Reading a nanobody's interface with a PH domain-containing protein

A cysteine on one helix of the target, a PH domain-containing protein, lay against a tryptophan from the framework of the starting nanobody. Nearby, the nanobody's three binding loops, CDR1 to CDR3, met a helical stretch carrying hydrophobic, basic and acidic side chains. All the structures and binding effects described here came from computation rather than measurement.

The target sequence: MSLDVYIKSKKKEEDREWVANITHNMNKMAQRIFVSENKETLYDYVWRPEELGREIDTDEMKNVLTKGICIMISKRKSLLKYEPENGWGSYDSFLKFLIKYKEACEDHPGYIIEASR

The starting nanobody: EVQLVESGGGVVQPGRSLRLSCAASGFTFSDNSMHWVRQAPGKGLEWIGNINSGGNTSYNPSLKSLVTISRDDSTNTLYLQMNSLRAEDTAIYYCARLFDGDDGGAYWGKGTLVTVSS

The predicted pose of the binder on its target:
């Protein structure tokens, strides 16, 4: 029960690159992190990018993930209460995932985001 | 054991610049993404930015024009350059290795205090 995130080049659509995996148990924490003026959340971008009504590229996702990292660190105390009780997922593992994903986006500008649930 | 030791803090006048250093040991520094985080008195942690192993930097948008992160892999040293310091930049500044490397752990230094005061 987890999310895989991929990036792919517009020129070679079959050549997608796996980036990272994160448990769905982080959904509640991600839903508390607002990354746009329209109250879109980190969950909306990371778990459901295809539902945003537009194609999300790595340039936009990099900015979203940067905001998410800022909020994760600044609001750590309040976010810890959304850690899964069963121990499958944590604040630390989610922050690690966000950093990894942001770095992949930085290294591959102009790529397209794909989320696989 | 992983050790991160910040230095270069102190009292500085508003408008001045300051460079902080972080000496790293106990891990392969050149393979790791490194972060700067600060905490002002009575406030929560504030992420400043990071520099990855390839030298690419990413910054908190509110601080982007005021700070520069760099690294010297030959001396295992992380740097934070801060310009045009203001009273609100008074904080304890921490370097960190956040969830990178083989053990995936989070490691923080003890911090260095920067006080911006006339």
């Amino acid at each position: 029960m987890s999310l895989d995130v991929y990036i792919k080049s517009k020129k070679k659509e079959e050549d997608r690159e796996w980036v990272a995996n994160i448990t769905h148990n982080m959904n509640k924490m991600a839903q508390r992190i607002f990354v746009s003026e329209n109250k879109e959340t980190l969950y909306d971008y990371v778990w459901r990018p295809e539902e945003l009504g537009r194609e999300i590229d790595t340039d936009e996702m990099k900015n979203v993930l940067t905001k998410g990292i800022c909020i994760m660190i600044s609001k750590r105390k309040s976010l810890l209460k959304y850690e899964p009780e069963n121990g499958w997922g944590s604040y630390d593992s989610f922050l690690k995932f966000l950093i990894k994903y942001k770095e992949a986006c930085e290294d591959h500008p102009g790529y397209i985001i794909e989320a696989s649930r | 054991e992983v050790q991160l030791v910040e230095s270069g803090g102190g009292v500085v006048q508003p408008g001045r610049s300051l460079r902080l250093s972080c000496a790293a040991s106990g891990f392969t520094f050149s393979d790791n993404s490194m972060h700067w985080v600060r905490q002002a008195p009575g406030k929560g942690l504030e992420w400043i930015g990071n520099i990855n192993s390839g030298g690419n930097t990413s910054y908190n948008p509110s601080l982007k024009s005021l700070v520069t992160i760099s690294r010297d892999d030959s001396t295992n040293t992380l740097y934070l350059q801060m310009n045009s310091l203001r009273a609100e930049d008074t904080a304890i500044y921490y370097c960190a290795r956040l969830f990178d490397g083989d053990d995936g752990g989070a490691y923080w230094g003890k911090g260095t205090l920067v006080t911006v005061s006339s």

Residues are numbered sequentially along each chain, not by an antibody scheme. Every change was made in the nanobody, and each mutant was compared with the parent sequence, meaning the best design up to that point.

Ser33→Asp, in CDR1, ranked far lower than the starting design. The serine had made a hydrogen bond to the target's Glu103, and the mutant could not be placed reliably on the target. A carboxylate facing another carboxylate probably turned attraction into repulsion.

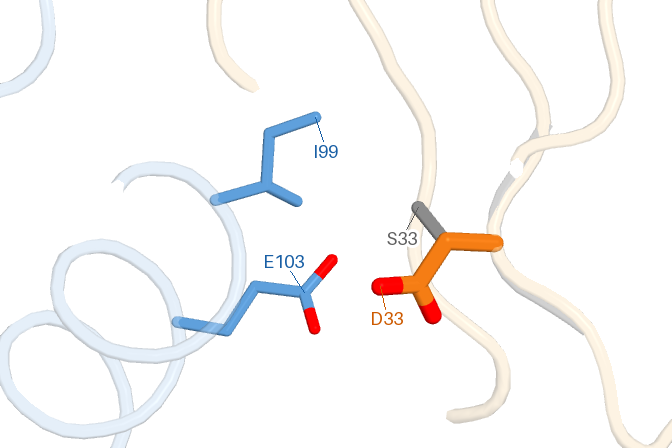
Ser33→Asp overlaid on the earlier pose, with the old side chain in gray, the new one in orange, and the target's Ile99 and Glu103 in blue. Dashes in these pictures mark polar contacts in a single prediction; only those that persist from model to model count as bonds in the text.

Asn56→Asp + Ser58→Arg, both in CDR2, was predicted to be highly damaging. Asn56 had hydrogen-bonded to the target's Asp107, while Ser58 had touched its Lys102 and bonded to its Glu106. No dependable binding mode emerged. An acid beside Asp107 or the bulk of arginine could each have been responsible.

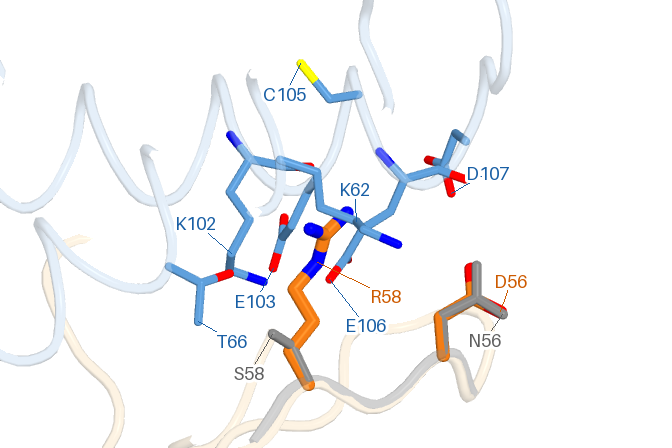
Asn56→Asp + Ser58→Arg overlaid on the earlier pose, near target residues including Lys102, Glu106 and Asp107.

Ser58→Phe lowered predicted affinity. Phenylalanine has no hydroxyl to continue the serine's hydrogen bond to the target's Glu106, which may explain the loss, although the model was too uncertain to show where the ring went.

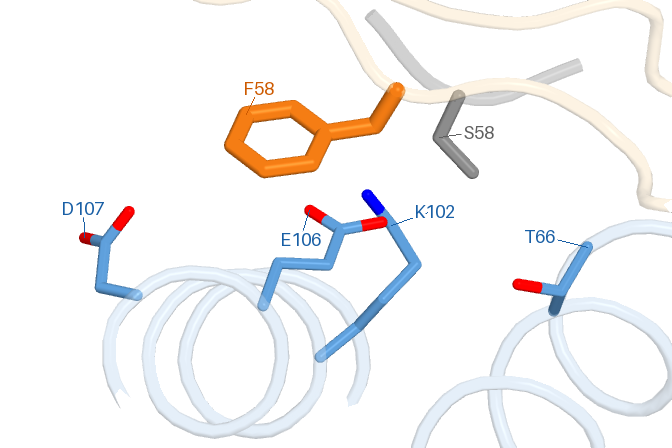
Ser58→Phe with the target's Thr66, Lys102, Glu106 and Asp107.

With Gly54→Arg, in CDR2, predicted affinity was much higher. The glycine had made no consistent contact, whereas the arginine reached the target's Asp107 and lay against it. A long, positively charged side chain plausibly suited this acidic end of the helix. This mutant became the parent sequence.

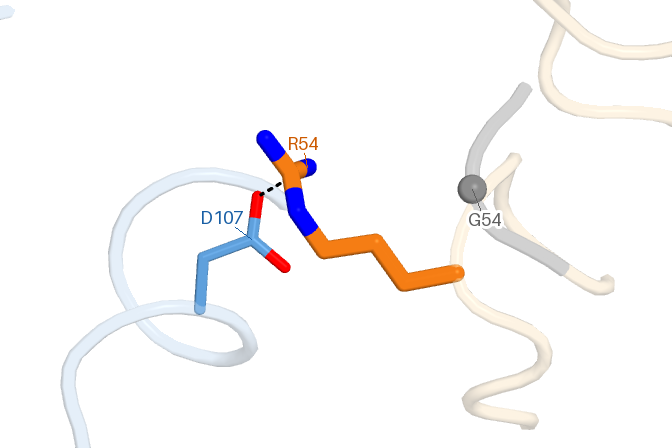
Gly54→Arg with the target's Asp107.

His35→Tyr + Gly104→Gln ranked far below the new parent sequence. His35, in CDR1, had rested on the target's Ile99, and Gly104, in CDR3, had only grazed its Lys96. Both replacements were larger and may have crowded the interface, but the mutant had no trustworthy pose, and neither change was tried alone.

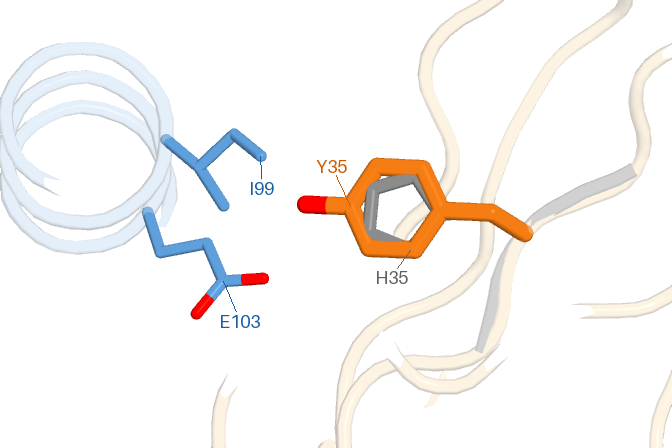
His35→Tyr overlaid on the earlier pose, with the target's Ile99 and Glu103.

Ser58→Tyr was predicted to destabilize the complex. The serine's hydrogen bond to the target's Glu106 gave way to a ring that lay against Glu103 and Glu106 and bonded to Asp107. Neighboring contacts were reshuffled too: the nanobody's Asn50 switched its hydrogen bond from the target's Lys102 to Glu103, and the nanobody's Asn52 and Asn60 lost their links to the target's Glu106 and Cys70. Making room for the ring apparently cost more than the new contacts returned.

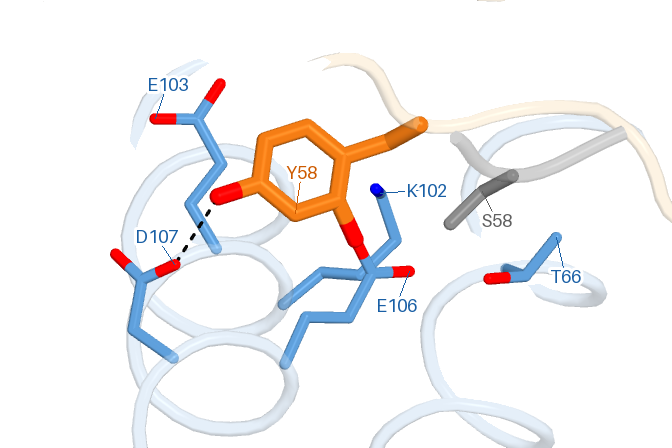
Ser58→Tyr among target residues including Glu103, Glu106 and Asp107.

Ser58→Tyr + Asp103→Ser also ranked lower. The tyrosine made the same contacts as before, while the nanobody's position 103, in CDR3, had no stable partner with either side chain. The nanobody shifted on the target, and its Ser33 lost the bond to the target's Glu103. Removing a CDR3 charge did not rescue the tyrosine.

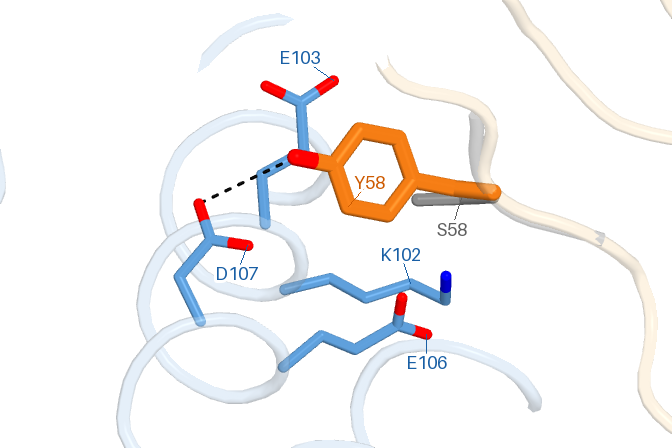
Ser58→Tyr with the old nanobody overlaid on the new pose, beside the target's Lys102, Glu103, Glu106 and Asp107.

For Arg54→Tyr + Leu98→Ile, predicted affinity was much lower. Tyr54 still touched the target's Asp107, and Ile98, in CDR3, still touched its Ile99, so the direct contacts explained little. Elsewhere, the nanobody's Asn52 lost its bond to the target's Glu106. The missing positive charge or isoleucine's different branching might have mattered, but the two effects could not be separated.

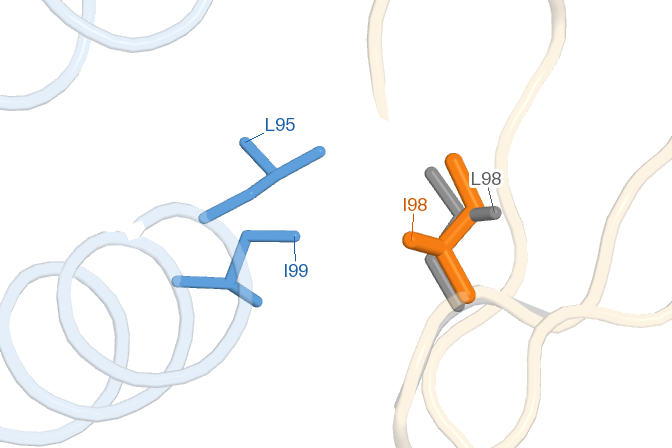
Leu98→Ile with the target's Leu95 and Ile99.

Ser58→Phe, now alongside Arg54, was predicted to be severely damaging. It again removed the hydroxyl that had bonded to the target's Glu106, and again the complex could not be modelled with confidence.

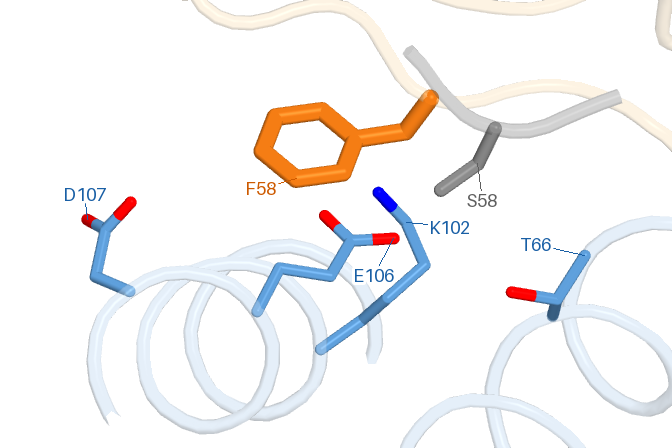
Ser58→Phe beside the target's Thr66, Lys102, Glu106 and Asp107.

Asn52→Ser, in CDR2, was predicted to be advantageous. The asparagine had hydrogen-bonded to the target's Glu106 and Asp107, whereas the serine settled against Glu103. Around it, the nanobody's Asn50 gained a bond to that same glutamate, its Asp100 no longer sat close to the glutamate's like charge, and its Ser58 came against the target's Lys102. The smaller residue may have let its neighbors fit better, outweighing the bonds it gave up. Ser52 joined Arg54 in the parent sequence.

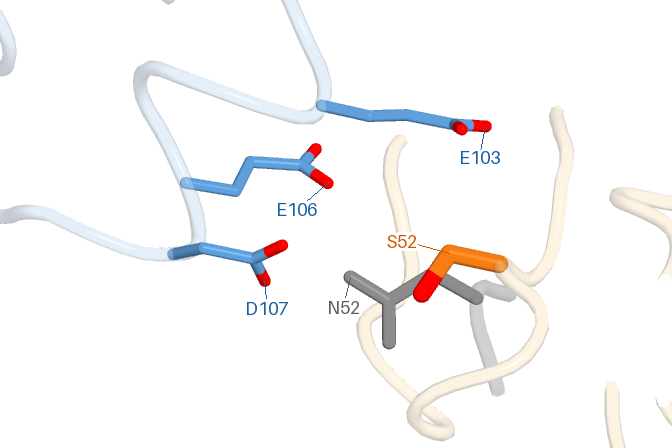
Asn52→Ser with the target's Glu103, Glu106 and Asp107.

Phe99→Leu, in CDR3, ranked far lower. The phenylalanine had spread across the target's Asp92, Leu95, Lys96 and Ile99, but leucine reached only Lys96. Hydrophobic character alone seemed insufficient here without the breadth of the ring.

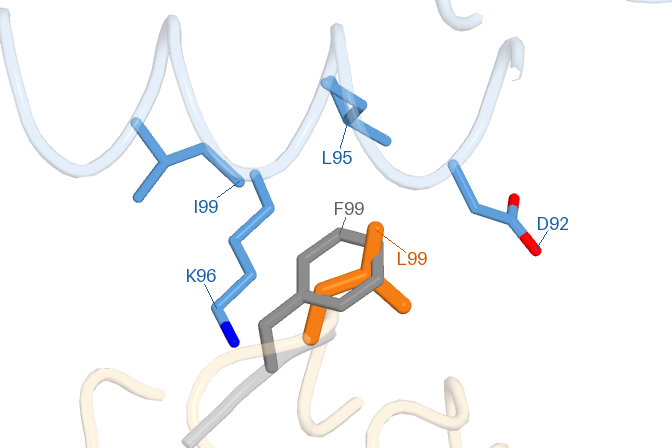
Phe99→Leu with the target's Asp92, Leu95, Lys96 and Ile99.

Ser58→Tyr, this time with Ser52 present, sharply lowered predicted affinity. In this parent sequence, Ser58 had hydrogen-bonded to the target's Lys102 as well as Glu106. The mutant found no convincing placement, consistent with a position that had little room for a ring.

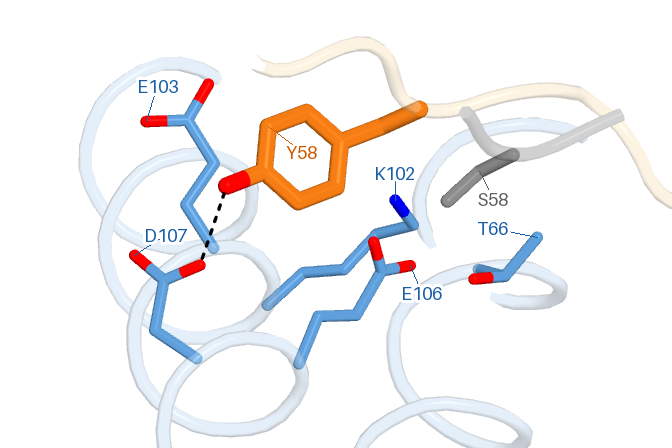
Ser58→Tyr among target residues including Lys102, Glu103 and Glu106.

Asn56→Asp + Tyr59→Leu, both in CDR2, was predicted to destabilize the complex greatly. Asn56 had lain against the target's Glu106 and bonded to its Asp107, while Tyr59 had only brushed its Thr66. The mutant's pose was unresolved. Both mutants carrying Asp56 fared badly, which suggested charge repulsion, though each included a second change.

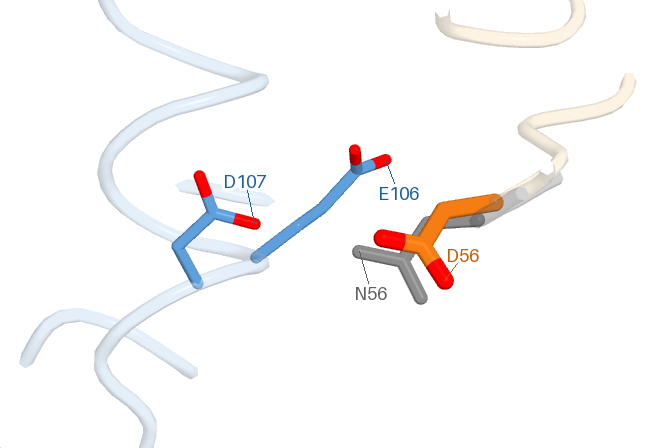
Asn56→Asp with the target's Glu106 and Asp107.

With Phe99→Glu, predicted affinity was lower. The glutamate kept contact with the target's Lys96 and Ile99, but lost Asp92 and Leu95 and brought its negative charge near the target's Glu103. The penalty was milder than with leucine, perhaps because the Ile99 contact survived and the nanobody's Leu98 picked up the target's Leu95.

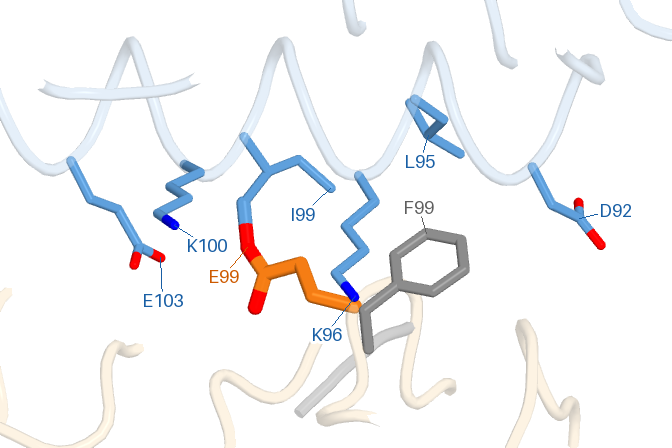
Phe99→Glu among target residues including Leu95, Lys96, Ile99 and Glu103.

Ser33→Asp, repeated with Ser52 and Arg54 in place, again ranked far lower. The serine had still been bonded to the target's Glu103, and the aspartate left no reliable pose. The altered CDR2 apparently could not offset two acids facing each other.

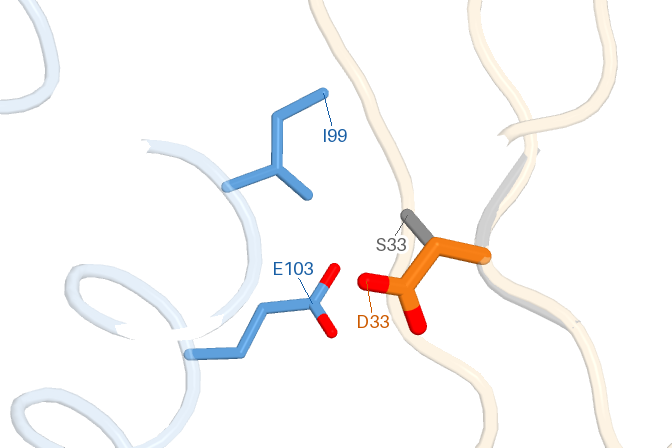
Ser33→Asp superimposed on the earlier pose, beside the target's Ile99 and Glu103.

The reversal Arg54→Gly was predicted to be very damaging. By now the arginine had formed a salt bridge with the target's Asp107, and glycine offered no lasting contact in its place. Made alone in both directions, this swap gave good evidence that Arg54 raised predicted affinity.

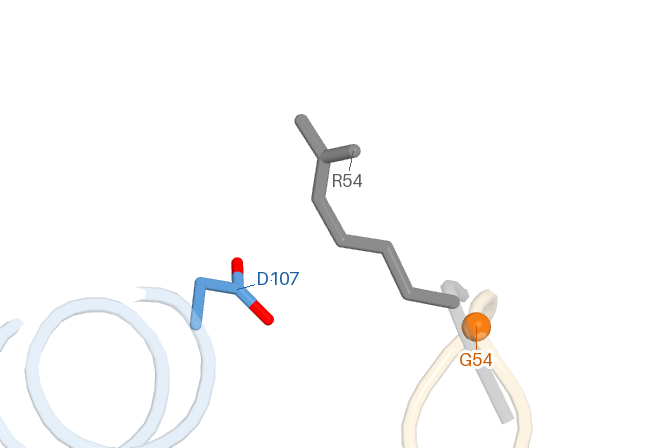
Arg54→Gly with the target's Asp107.

Asn56→Arg + Gly101→Glu ranked higher. Arg56 lay along the target's Glu106 and Asp107, replacing the asparagine's hydrogen bond to Asp107 with a salt bridge. In CDR3, where Gly101 had hardly reached the target's Lys96, Glu101 formed salt bridges with Lys96 and Lys100. The nanobody's Phe99 also gained contact with the latter lysine, although its Ser58 lost the bond to the target's Glu106. Each new side chain met an opposite charge, so either or both may have helped. Both were carried into the parent sequence.

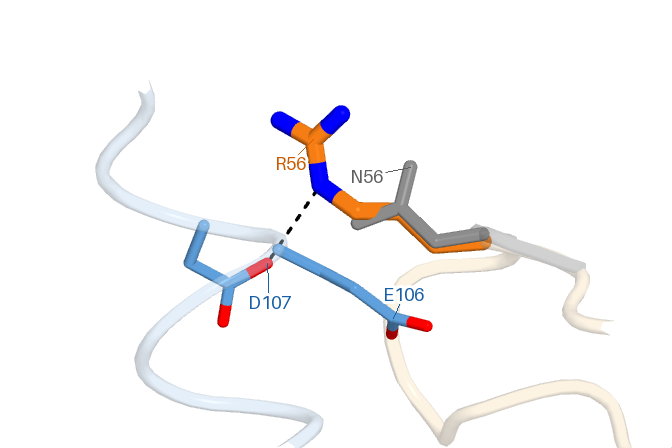
Asn56→Arg with the target's Glu106 and Asp107.

Arg56→Asn + Ala106→Phe gave much lower predicted affinity. Position 56 went back from a salt bridge to a hydrogen bond with the target's Asp107. In CDR3, Phe106 reached the target's Leu95 where alanine had made no regular contact, but the nanobody's Phe99 lost its hold on the target's Ile99. Either change could have contributed.

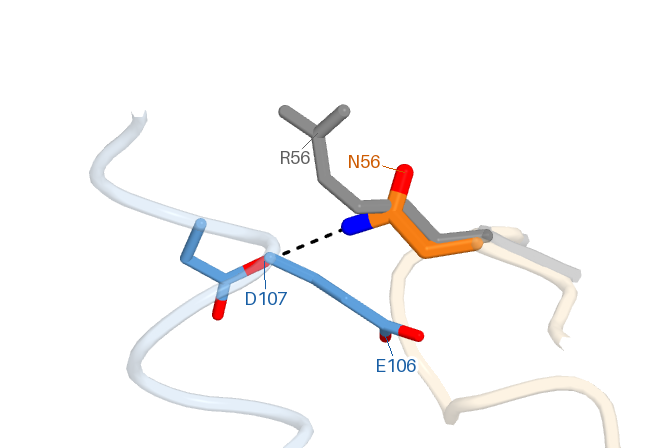
Arg56→Asn with the target's Glu106 and Asp107.

Ala106→Phe alone was predicted to destabilize the complex. The ring added contacts with the target's Asp92 and Leu95, yet the nanobody's Arg56 stopped packing against the target's Asp107, and its Glu101 lost the salt bridge to the target's Lys100. Bulk at one edge may have disturbed the fit elsewhere. The drop was smaller than when Arg56 was also removed, suggesting that this arginine helped in its own right.

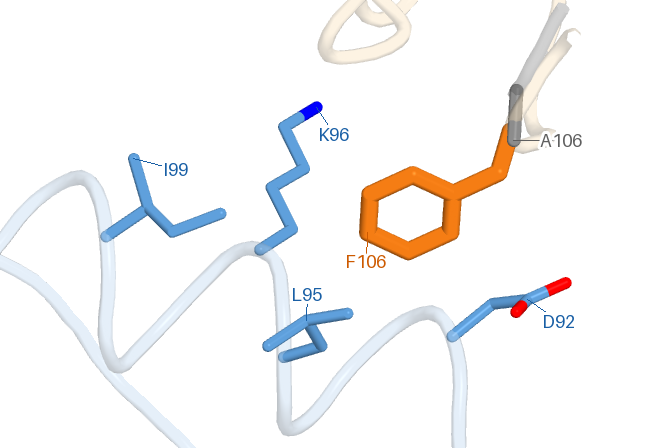
Ala106→Phe with the target's Asp92, Leu95, Lys96 and Ile99.

The best design overall carried Asn52→Ser + Gly54→Arg + Asn56→Arg + Gly101→Glu. It ranked far higher than the starting nanobody, and its interface was predicted with confidence.

Its sequence: EVQLVESGGGVVQPGRSLRLSCAASGFTFSDNSMHWVRQAPGKGLEWIGNISSRGRTSYNPSLKSLVTISRDDSTNTLYLQMNSLRAEDTAIYYCARLFDEDDGGAYWGKGTLVTVSS

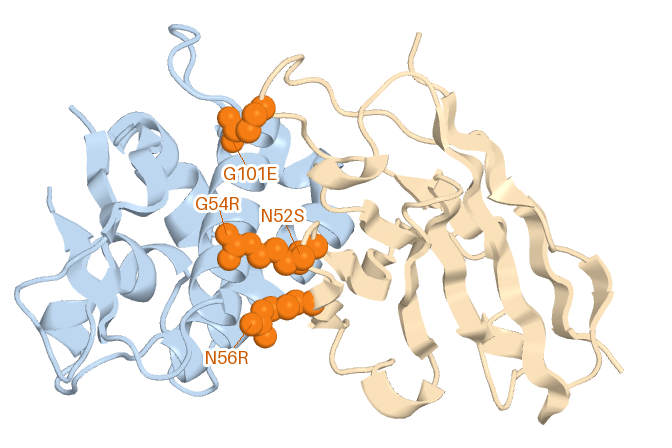
The whole final complex, with the target in pale blue, the nanobody in pale orange, and the side chains that differ from the start as orange spheres.

Against this target, the predictions favored matching charges on either side of a hydrophobic center. At the acidic end, the nanobody's Arg54 and Arg56 paired with the target's Asp107, with the clearest evidence for Arg54. At the basic end, its Glu101 paired with the target's Lys96 and Lys100, although that change was never tested alone. In between, the target's Ile99 was covered by the nanobody's His35, Leu98 and Phe99, and the broad aromatic ring at 99 outranked both leucine and glutamate. The framework's Trp47 and Asn60, never varied, held the helix bearing the target's Cys70.

Close to the target's Lys102, Glu103 and Glu106, the predictions favored small, neutral, polar side chains: serines at nanobody positions 33, 52 and 58, alongside Asn50. They disfavored an acid at 33 and probably at 56, and aromatic rings at nanobody positions 58 and 106, even when those rings made new contacts of their own.